Our target is nitrogen regulatory protein P-II from Sediminispirochaeta.

Target sequence: MIEMNIIANQSIEEDIIEVLEARGFRDNFSLFSPLFGRGRHGRREASAIWPEKNVMFYIVMEDDQIDVLVADLKMLKEKFEQEGIRCYVKRDISRLL

Starting antibody Fv, with VH and VL each numbered sequentially: VH: QVQLVQSGAEVKKPGSSVKVSCKASGGSSRIRRISWVRQAPGQGLEWMGWIYLSNGKANYAQKFQGRVIITADESSNTAYMELNSLKSEDTAVYYCAKMGFFFNLPGLPPPKGDEDIWGQGTMVTVSS VL: DIVLTQTPLSLPVSLGDQASISCRSSQSLVGEGGFNTLHWYLQKPGQSPKLLIYKVSNRASGVPDRFSGSGSGTDFTLKISRVEAEDLGVYFCSQDGKDYEYTFGAGTKLELK

Predicted starting complex, target first:
Amino acid sequence: MIEMNIIANQSIEEDIIEVLEARGFRDNFSLFSPLFGRGRHGRREASAIWPEKNVMFYIVMEDDQIDVLVADLKMLKEKFEQEGIRCYVKRDISRLL
Amino acid sequence: QVQLVQSGAEVKKPGSSVKVSCKASGGSSRIRRISWVRQAPGQGLEWMGWIYLSNGKANYAQKFQGRVIITADESSNTAYMELNSLKSEDTAVYYCAKMGFFFNLPGLPPPKGDEDIWGQGTMVTVSS
Amino acid sequence: DIVLTQTPLSLPVSLGDQASISCRSSQSLVGEGGFNTLHWYLQKPGQSPKLLIYKVSNRASGVPDRFSGSGSGTDFTLKISRVEAEDLGVYFCSQDGKDYEYTFGAGTKLELK
Repeated sequence: MIEMNIIANQSIEEDIIEVLEARGFRDNFSLFSPLFGRGRHGRREASAIWPEKNVMFYIVMEDDQIDVLVADLKMLKEKFEQEGIRCYVKRDISRLL
Repeated sequence: QVQLVQSGAEVKKPGSSVKVSCKASGGSSRIRRISWVRQAPGQGLEWMGWIYLSNGKANYAQKFQGRVIITADESSNTAYMELNSLKSEDTAVYYCAKMGFFFNLPGLPPPKGDEDIWGQGTMVTVSS
Repeated sequence: DIVLTQTPLSLPVSLGDQASISCRSSQSLVGEGGFNTLHWYLQKPGQSPKLLIYKVSNRASGVPDRFSGSGSGTDFTLKISRVEAEDLGVYFCSQDGKDYEYTFGAGTKLELK
């Protein structure tokens, strides 16, 4: 099994949810929103004082599901030029409960 | 079945504003984004912008930037489009629509909730 | 902004004719994964537009197989192999490229001679 973490600008939260649901991840992800952080991109100029609002998706999946979802996320990233999407994986995890 | 039901026709004077409502009914959670499209009499379709109902994030066509305000009320599943500083050329039918292009994903048909759903249209007439 | 140019603007036909409508984009519509974000709508008089074909060549649910779409990059075509009375109306191409910002062509009116 693998753990996937998707970190993106809050402005594309719904678009990521749509991709996840289309691929059958309807009820098997967790969402942290808002997540405050620093990024290279903003849809519009943030105030000089405030960091960007991001979101994080936490998803556990089988190893054979990753390539399709990563390809979908790359298409989404190209669709939204100004929004940052980062995807990190950890491999070789086990569900104990 | 999911429907988009719009507010009734309006007659407005130049310089005023109009606010059109679009209520999603039928209980579908698949309506996430509503677009606004207008059509002047005898003319083509012109996209104005979209909004996500859940968080109120909107995106606007360049032509309407600064004149259109699209809002949402998640509790009532209703989107609103307000067009300011009306001119006679703003006379048109205004549609709300759920367009089925959220998922341009390889090897998948559109999910059933991504089929196009259009409101009945709202005629807005701007005349002295 | 992406401009879609349709030709012809009016297409008179007889029932049973083959019809062909062109849509040209000011920019390539090829996205990541090689998909083109070009779609076709039909609007009959007094009705809201109805999705006909999505992503160049995929027929929407309930659309007869006499409708076909083709093209890539900047040049796209909608064909009707045998026009029926229910096919009369205005055809629009559309695109949903970056940021789901839609644009529409000016329309092609399919009408009887």

The structures here are computed, not measured, so every effect on binding is a prediction.

We begin with two replacements, VH L105→Q and VL Y100→I. The leucine rests against target R23 and D72, and the tyrosine against K79 and F80. Once both are in the sequence, predicted affinity is about unchanged. The glutamine settles on A71, while the isoleucine keeps only F80. Both positions seem to allow some variation, but we stay with the starting design.

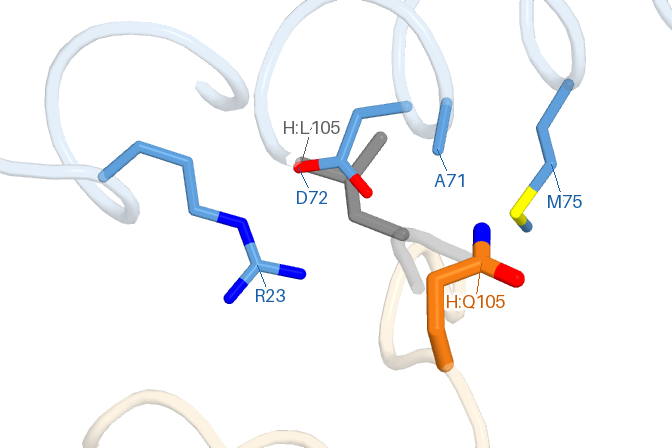
VH L105→Q near target R23, A71, D72 and M75, with the old side chain gray, the new one orange and target residues blue. Throughout, dashed lines are the polar contacts of just the one model drawn; only those that persist from model to model count as bonds in the text.

The next candidate combines VH F102→L, VH L105→G and VL G97→N. F102 lies against target E18, L105 against R23 and D72, and the G97 backbone hydrogen-bonds to K79. Incorporating the three is not expected to alter affinity appreciably. L102 only grazes M75, N97 only grazes K79, and G105 has no lasting contact. New contacts elsewhere may compensate, including VH P109 and P111 with target R23. We keep none of these replacements.

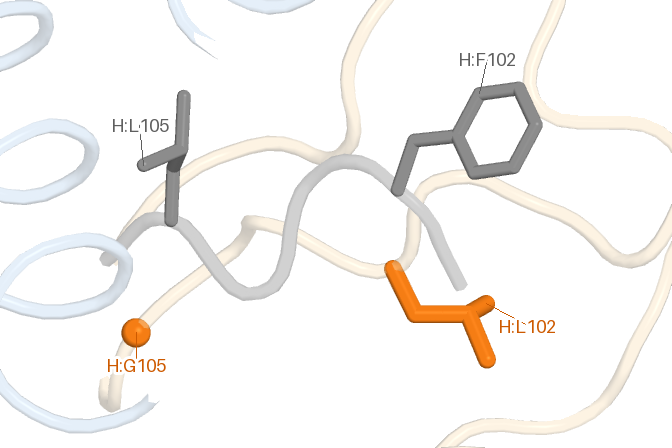
A close-up of VH L105→G and F102→L.

Now take VH R32→H with VL G33→S. The arginine forms salt bridges with target E14 and E21 and leans on E18; the glycine has no steady partner. The predicted outcome is a gain of affinity. The pose shifts, and the histidine hydrogen-bonds to E14 and E21 while packing against E14, I17 and E18. The serine hydrogen-bonds to E78 through both backbone and side chain. VH R30 also gains a salt bridge to E21, and VH R33 one to E18. A compact ring and an added hydroxyl plausibly suit these acidic patches, though we cannot divide the credit. This becomes the best design so far.

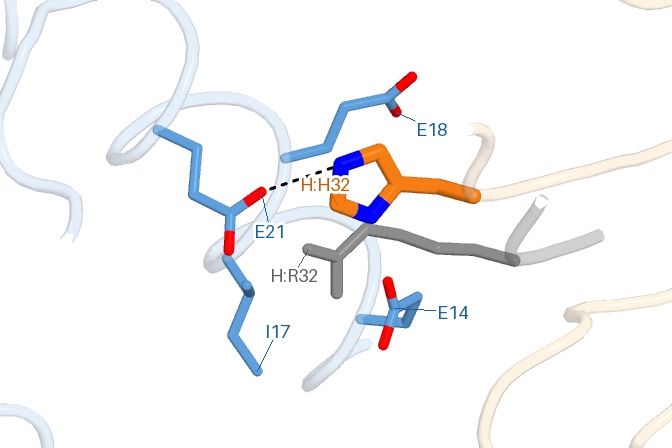
VH R32→H with target E14, I17, E18 and E21.

Next comes VH R33→F alone, replacing an arginine that pairs with target D15 and E18. Versus the best design so far, this variant is probably a much weaker binder. No reliable bound arrangement emerges. The likely reason is that a phenyl ring offers two carboxylates neither charge nor hydrogen bonds, so the arginine stays.

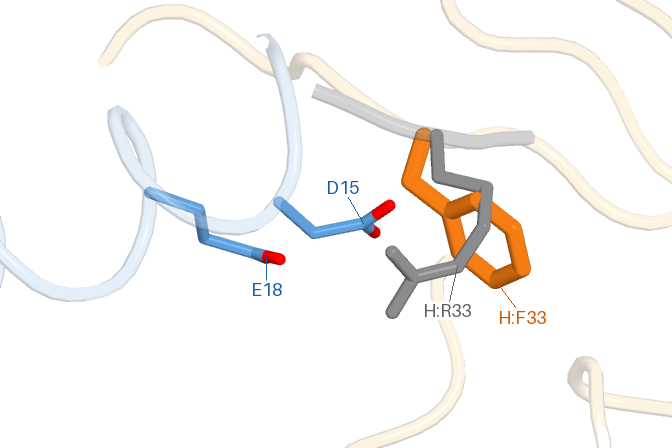
VH R33→F with target D15 and E18.

Consider VH F103→L with VH L105→F. In the current pose, F103 sits against target V19, D72, M75 and L76, and L105 touches A71. The modelled grip of this candidate loosens. L103 keeps V19 and D72 and picks up R23, but loses M75 and L76, while F105 trades A71 for R23. Poorer coverage of the hydrophobic patch could be responsible, as could the added bulk at 105. We set the pair aside.

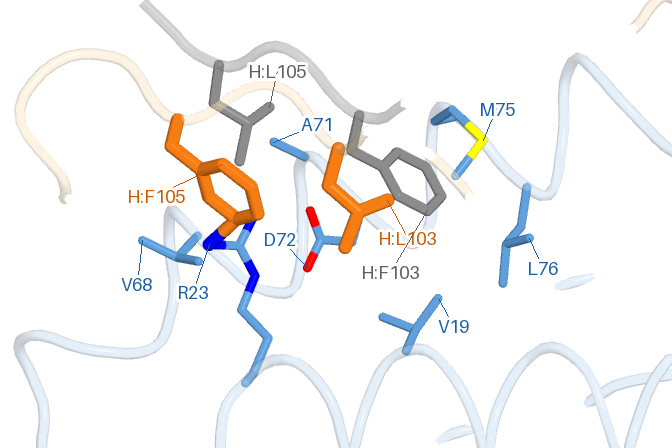
VH F103→L and L105→F with target V19, R23, A71, D72, M75 and L76.

Another candidate joins VH L105→F to VL G31→N and VL D96→N. L105 touches target A71, G31 brushes E78, and D96 holds K79 by a salt bridge and a backbone hydrogen bond. With these in the sequence, predicted affinity is far lower, and the antibody has no dependable placement. Removing the charge opposite K79 is one plausible cause, but phenylalanine at 105 has now appeared in two weaker predictions. All three are dropped.

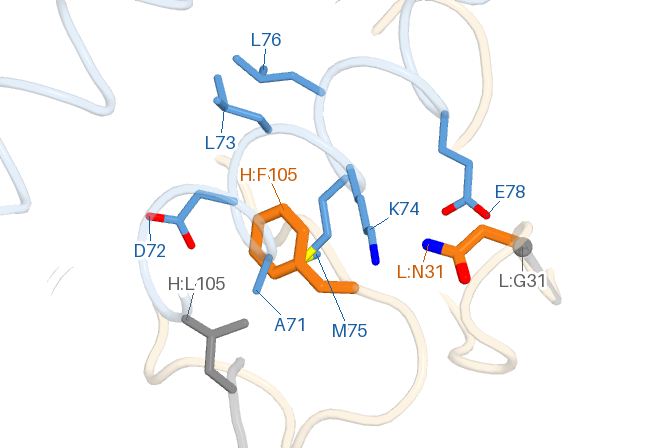
VH L105→F and VL G31→N with target A71, D72, M75 and E78.

We turn to VH S29→D, VH F101→I and VL E32→Q. S29 has no regular contact, and F101 packs against target E18. E32 makes a backbone hydrogen bond to E78, with the two negative charges close together. Incorporating this set is expected to boost affinity. Q32 keeps the hydrogen bond without the repulsion, D29 forms a salt bridge with R26, and I101 only skims E18 and V19. Better charge matching is a reasonable explanation, although no replacement is tested alone. We carry all three forward.

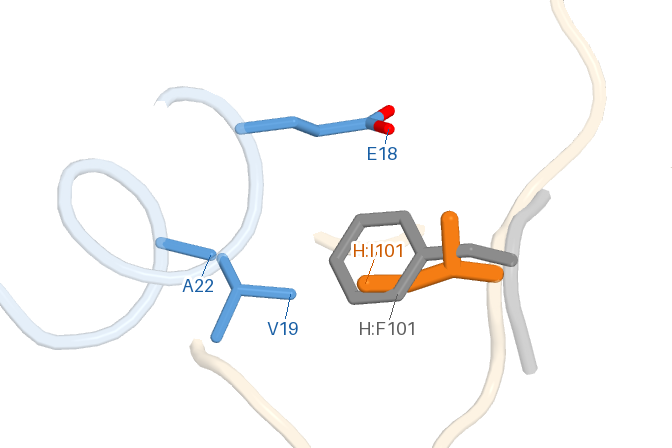
VH F101→I with target E18, V19 and A22.

Now we pair VH R33→Y with VL Y100→N. The arginine bridges target D15 and E18, and the tyrosine lies on K79 and F80. Here the prediction is a large loss of affinity, with no convincing complex. An aromatic at 33 already fared badly by itself, so the missing charge may suffice, though the small polar asparagine could also cost packing. Neither is retained.

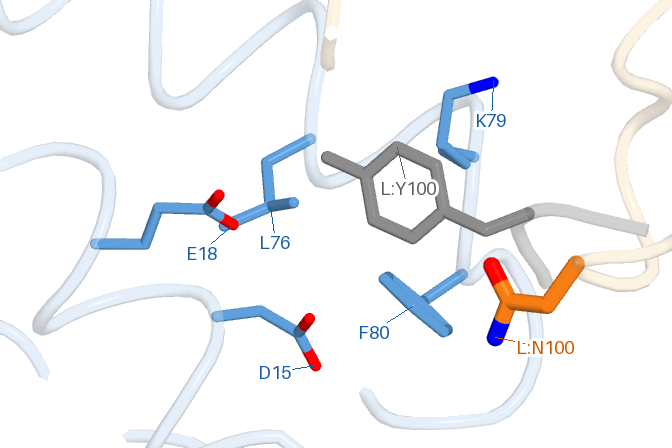
VL Y100→N with target D15, E18, L76, K79 and F80.

The next replacement is VL D99→R. The aspartate packs on target F80 and shares a backbone-to-backbone hydrogen bond with K79. Against the best design so far, this variant is probably the stronger binder. Arginine preserves both contacts and adds a salt bridge to E83. A long, positive side chain apparently suits this acidic loop, even though VL G97 loses its hydrogen bond to K79 and VL K98 its packing on E81. We adopt R99.

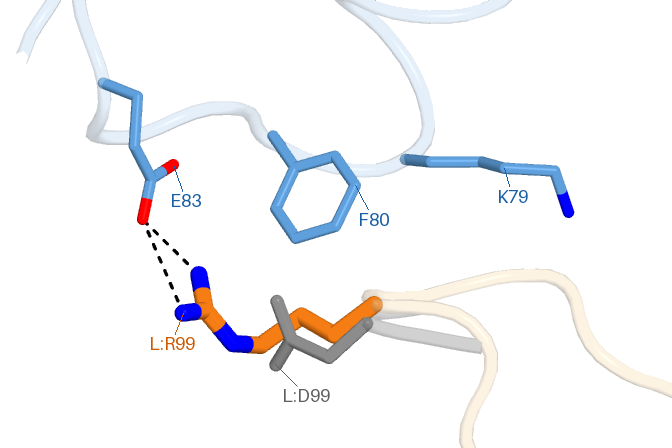
VL D99→R with target K79, F80 and E83.

What about VL G31→S with VL T37→P? The original residues make only glancing contact, with target E78 and K79 respectively. The predicted grip neither tightens nor loosens noticeably. The serine gains a hydrogen bond to E78, but the proline has no steady contact, and VH L105 leaves A71. These small changes may cancel, and we keep neither replacement.

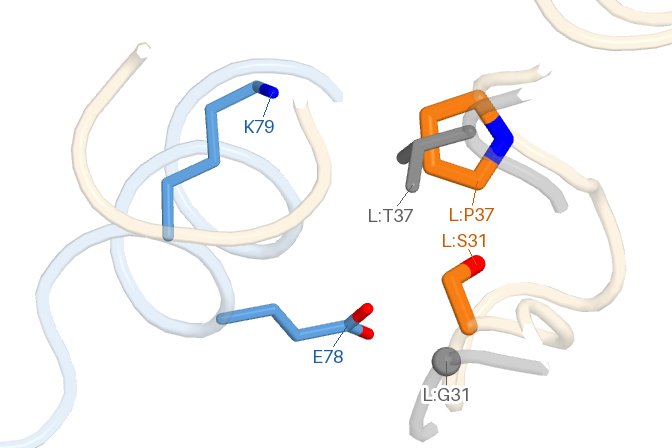
VL G31→S and T37→P with target E78 and K79.

Next are VH P109→L and VL T37→I, at positions that just brush target R23 and K79 respectively. Once they are in place, computed affinity is much lower. Neither new residue engages the target steadily, and VH F103 loses its contact with K79. That hardly explains so large a drop; perhaps the proline helps shape the CDR-H3 loop. We leave both out.

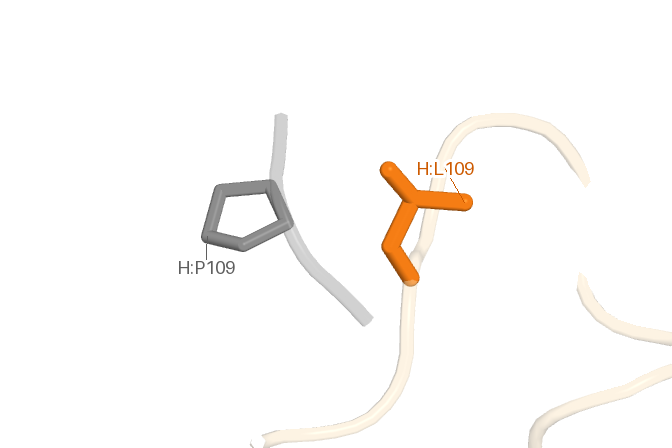
A close-up of VH P109→L.

This candidate brings together VH F103→L and VL Y100→W. F103 now contacts target V19, D72, M75, L76 and K79, with a backbone hydrogen bond to R23. Y100 covers L76, K79 and F80. Incorporating the pair should leave predicted affinity much the same. The leucine retains only D72, M75 and K79, while the tryptophan keeps K79 and F80 and hydrogen-bonds to D15. That bond may offset the lost packing, or leucine may simply be adequate. The best design so far stands.

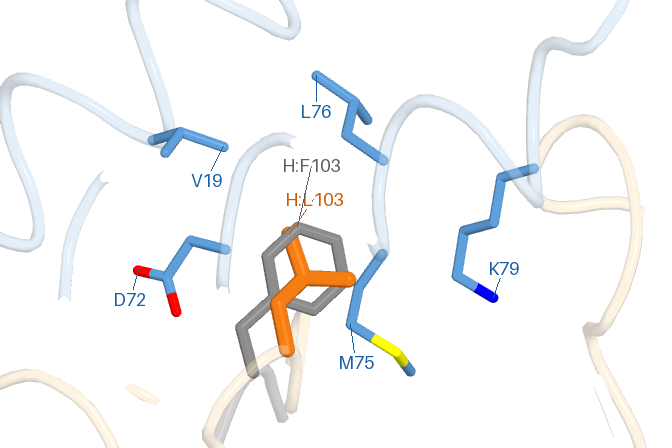
VH F103→L with target V19, D72, M75, L76 and K79.

Now consider VH H32→R with VL Y100→F. The histidine hydrogen-bonds to target E14 and E21 and packs on E14, I17 and E18; the tyrosine rests on L76, K79 and F80. The predicted result is a steep loss of affinity. Phenylalanine keeps all of the tyrosine's partners, and arginine restores salt bridges to E14 and E21. However, VH R30 loses its bridge to E14, and VH F103 loses L76 and K79. Together with the earlier gain, this suggests that histidine fits better at 32, though neither comparison isolates it. We keep H32 and Y100.

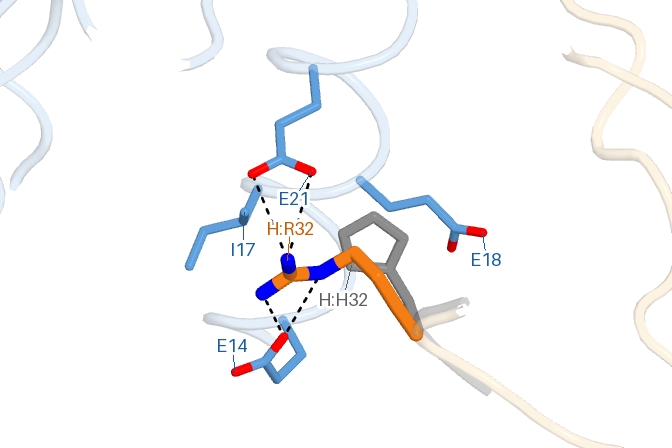
VH H32→R with target E14, I17, E18 and E21.

We move to VH N55→S, VH N104→L and VL G31→S. Neither asparagine has a lasting contact, and the glycine grazes target E78. Relative to the best design so far, this variant is probably the weaker binder. S55 has no steady partner either, L104 lightly touches R23, D72 and M75, and S31 merely brushes E78. Meanwhile VH R30 loses E14 and VH H32 loses I17, so the cost may be indirect. These replacements go no further.

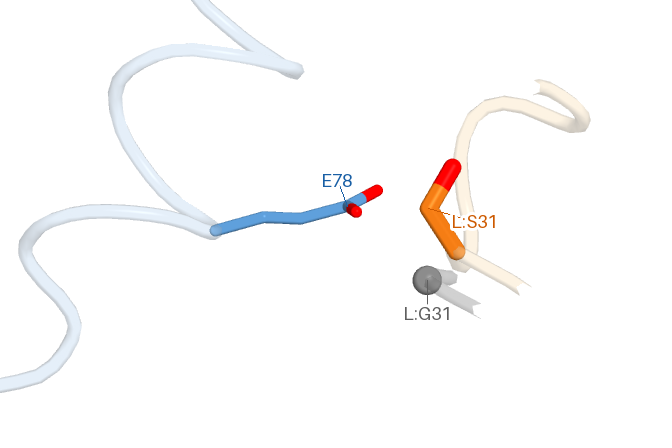
VL G31→S with target E78.

Then we have VH F103→V with VH P111→D. The phenylalanine spans target V19, D72, M75, L76 and K79, and the proline rests on R23. The modelled grip loosens sharply, leaving no trustworthy pose. Valine may be too short to cover the patch, and aspartate removes the proline's rigidity while adding negative charge against a largely acidic face. Either could matter, and we discard both.

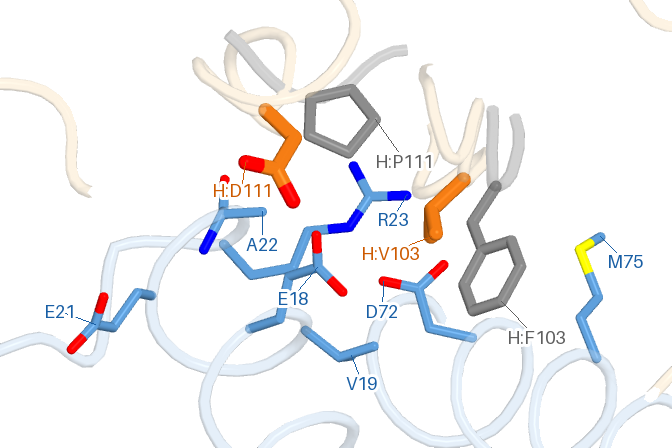
VH F103→V and P111→D with target V19, R23, D72 and M75.

The best design overall carries VH S29→D, R32→H and F101→I, with VL E32→Q, G33→S and D99→R. Its interface is confidently modelled, and it is predicted to bind far better than the starting antibody.

Final sequence: VH: QVQLVQSGAEVKKPGSSVKVSCKASGGSDRIHRISWVRQAPGQGLEWMGWIYLSNGKANYAQKFQGRVIITADESSNTAYMELNSLKSEDTAVYYCAKMGIFFNLPGLPPPKGDEDIWGQGTMVTVSS VL: DIVLTQTPLSLPVSLGDQASISCRSSQSLVGQSGFNTLHWYLQKPGQSPKLLIYKVSNRASGVPDRFSGSGSGTDFTLKISRVEAEDLGVYFCSQDGKRYEYTFGAGTKLELK

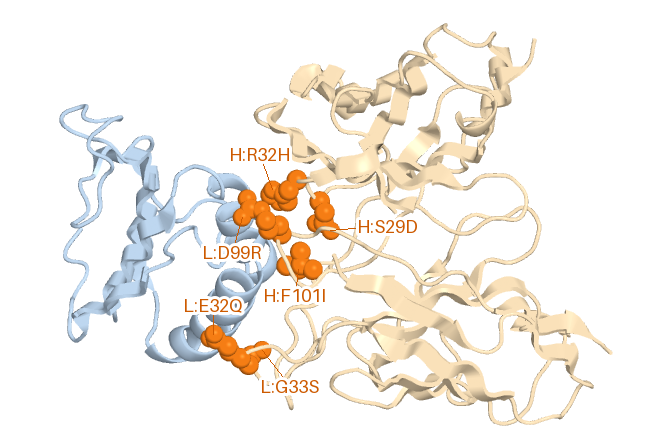
The final complex, with the target pale blue, the binder pale orange and side chains that differ from the start as orange spheres.

So what does this target want? Along its acidic helix, at E14, D15, E18 and E21, the predictions favor positive charges and hydrogen-bond donors: arginines at VH 30 and 33 and histidine at VH 32, supported by VH Y52 and S54. Over V19, M75 and L76 they favor a large hydrophobic side chain, here VH F103, with VL F35 also on M75 and VL Y100 covering L76, K79 and F80.

Around the neighbouring loop, they favor matching each charge locally. Neutral, polar VL Q32 and S33 meet target E78, acidic VL D96 meets K79, and basic VL K98 and R99 meet E81 and E83.

The clearest thing to avoid is an aromatic in place of VH R33. On evidence from combined replacements only, the predictions also disfavor an acid beside target E78, arginine at VH 32, valine at VH 103, phenylalanine at VH 105, neutralizing VL D96, and replacing the prolines at VH 109 and 111.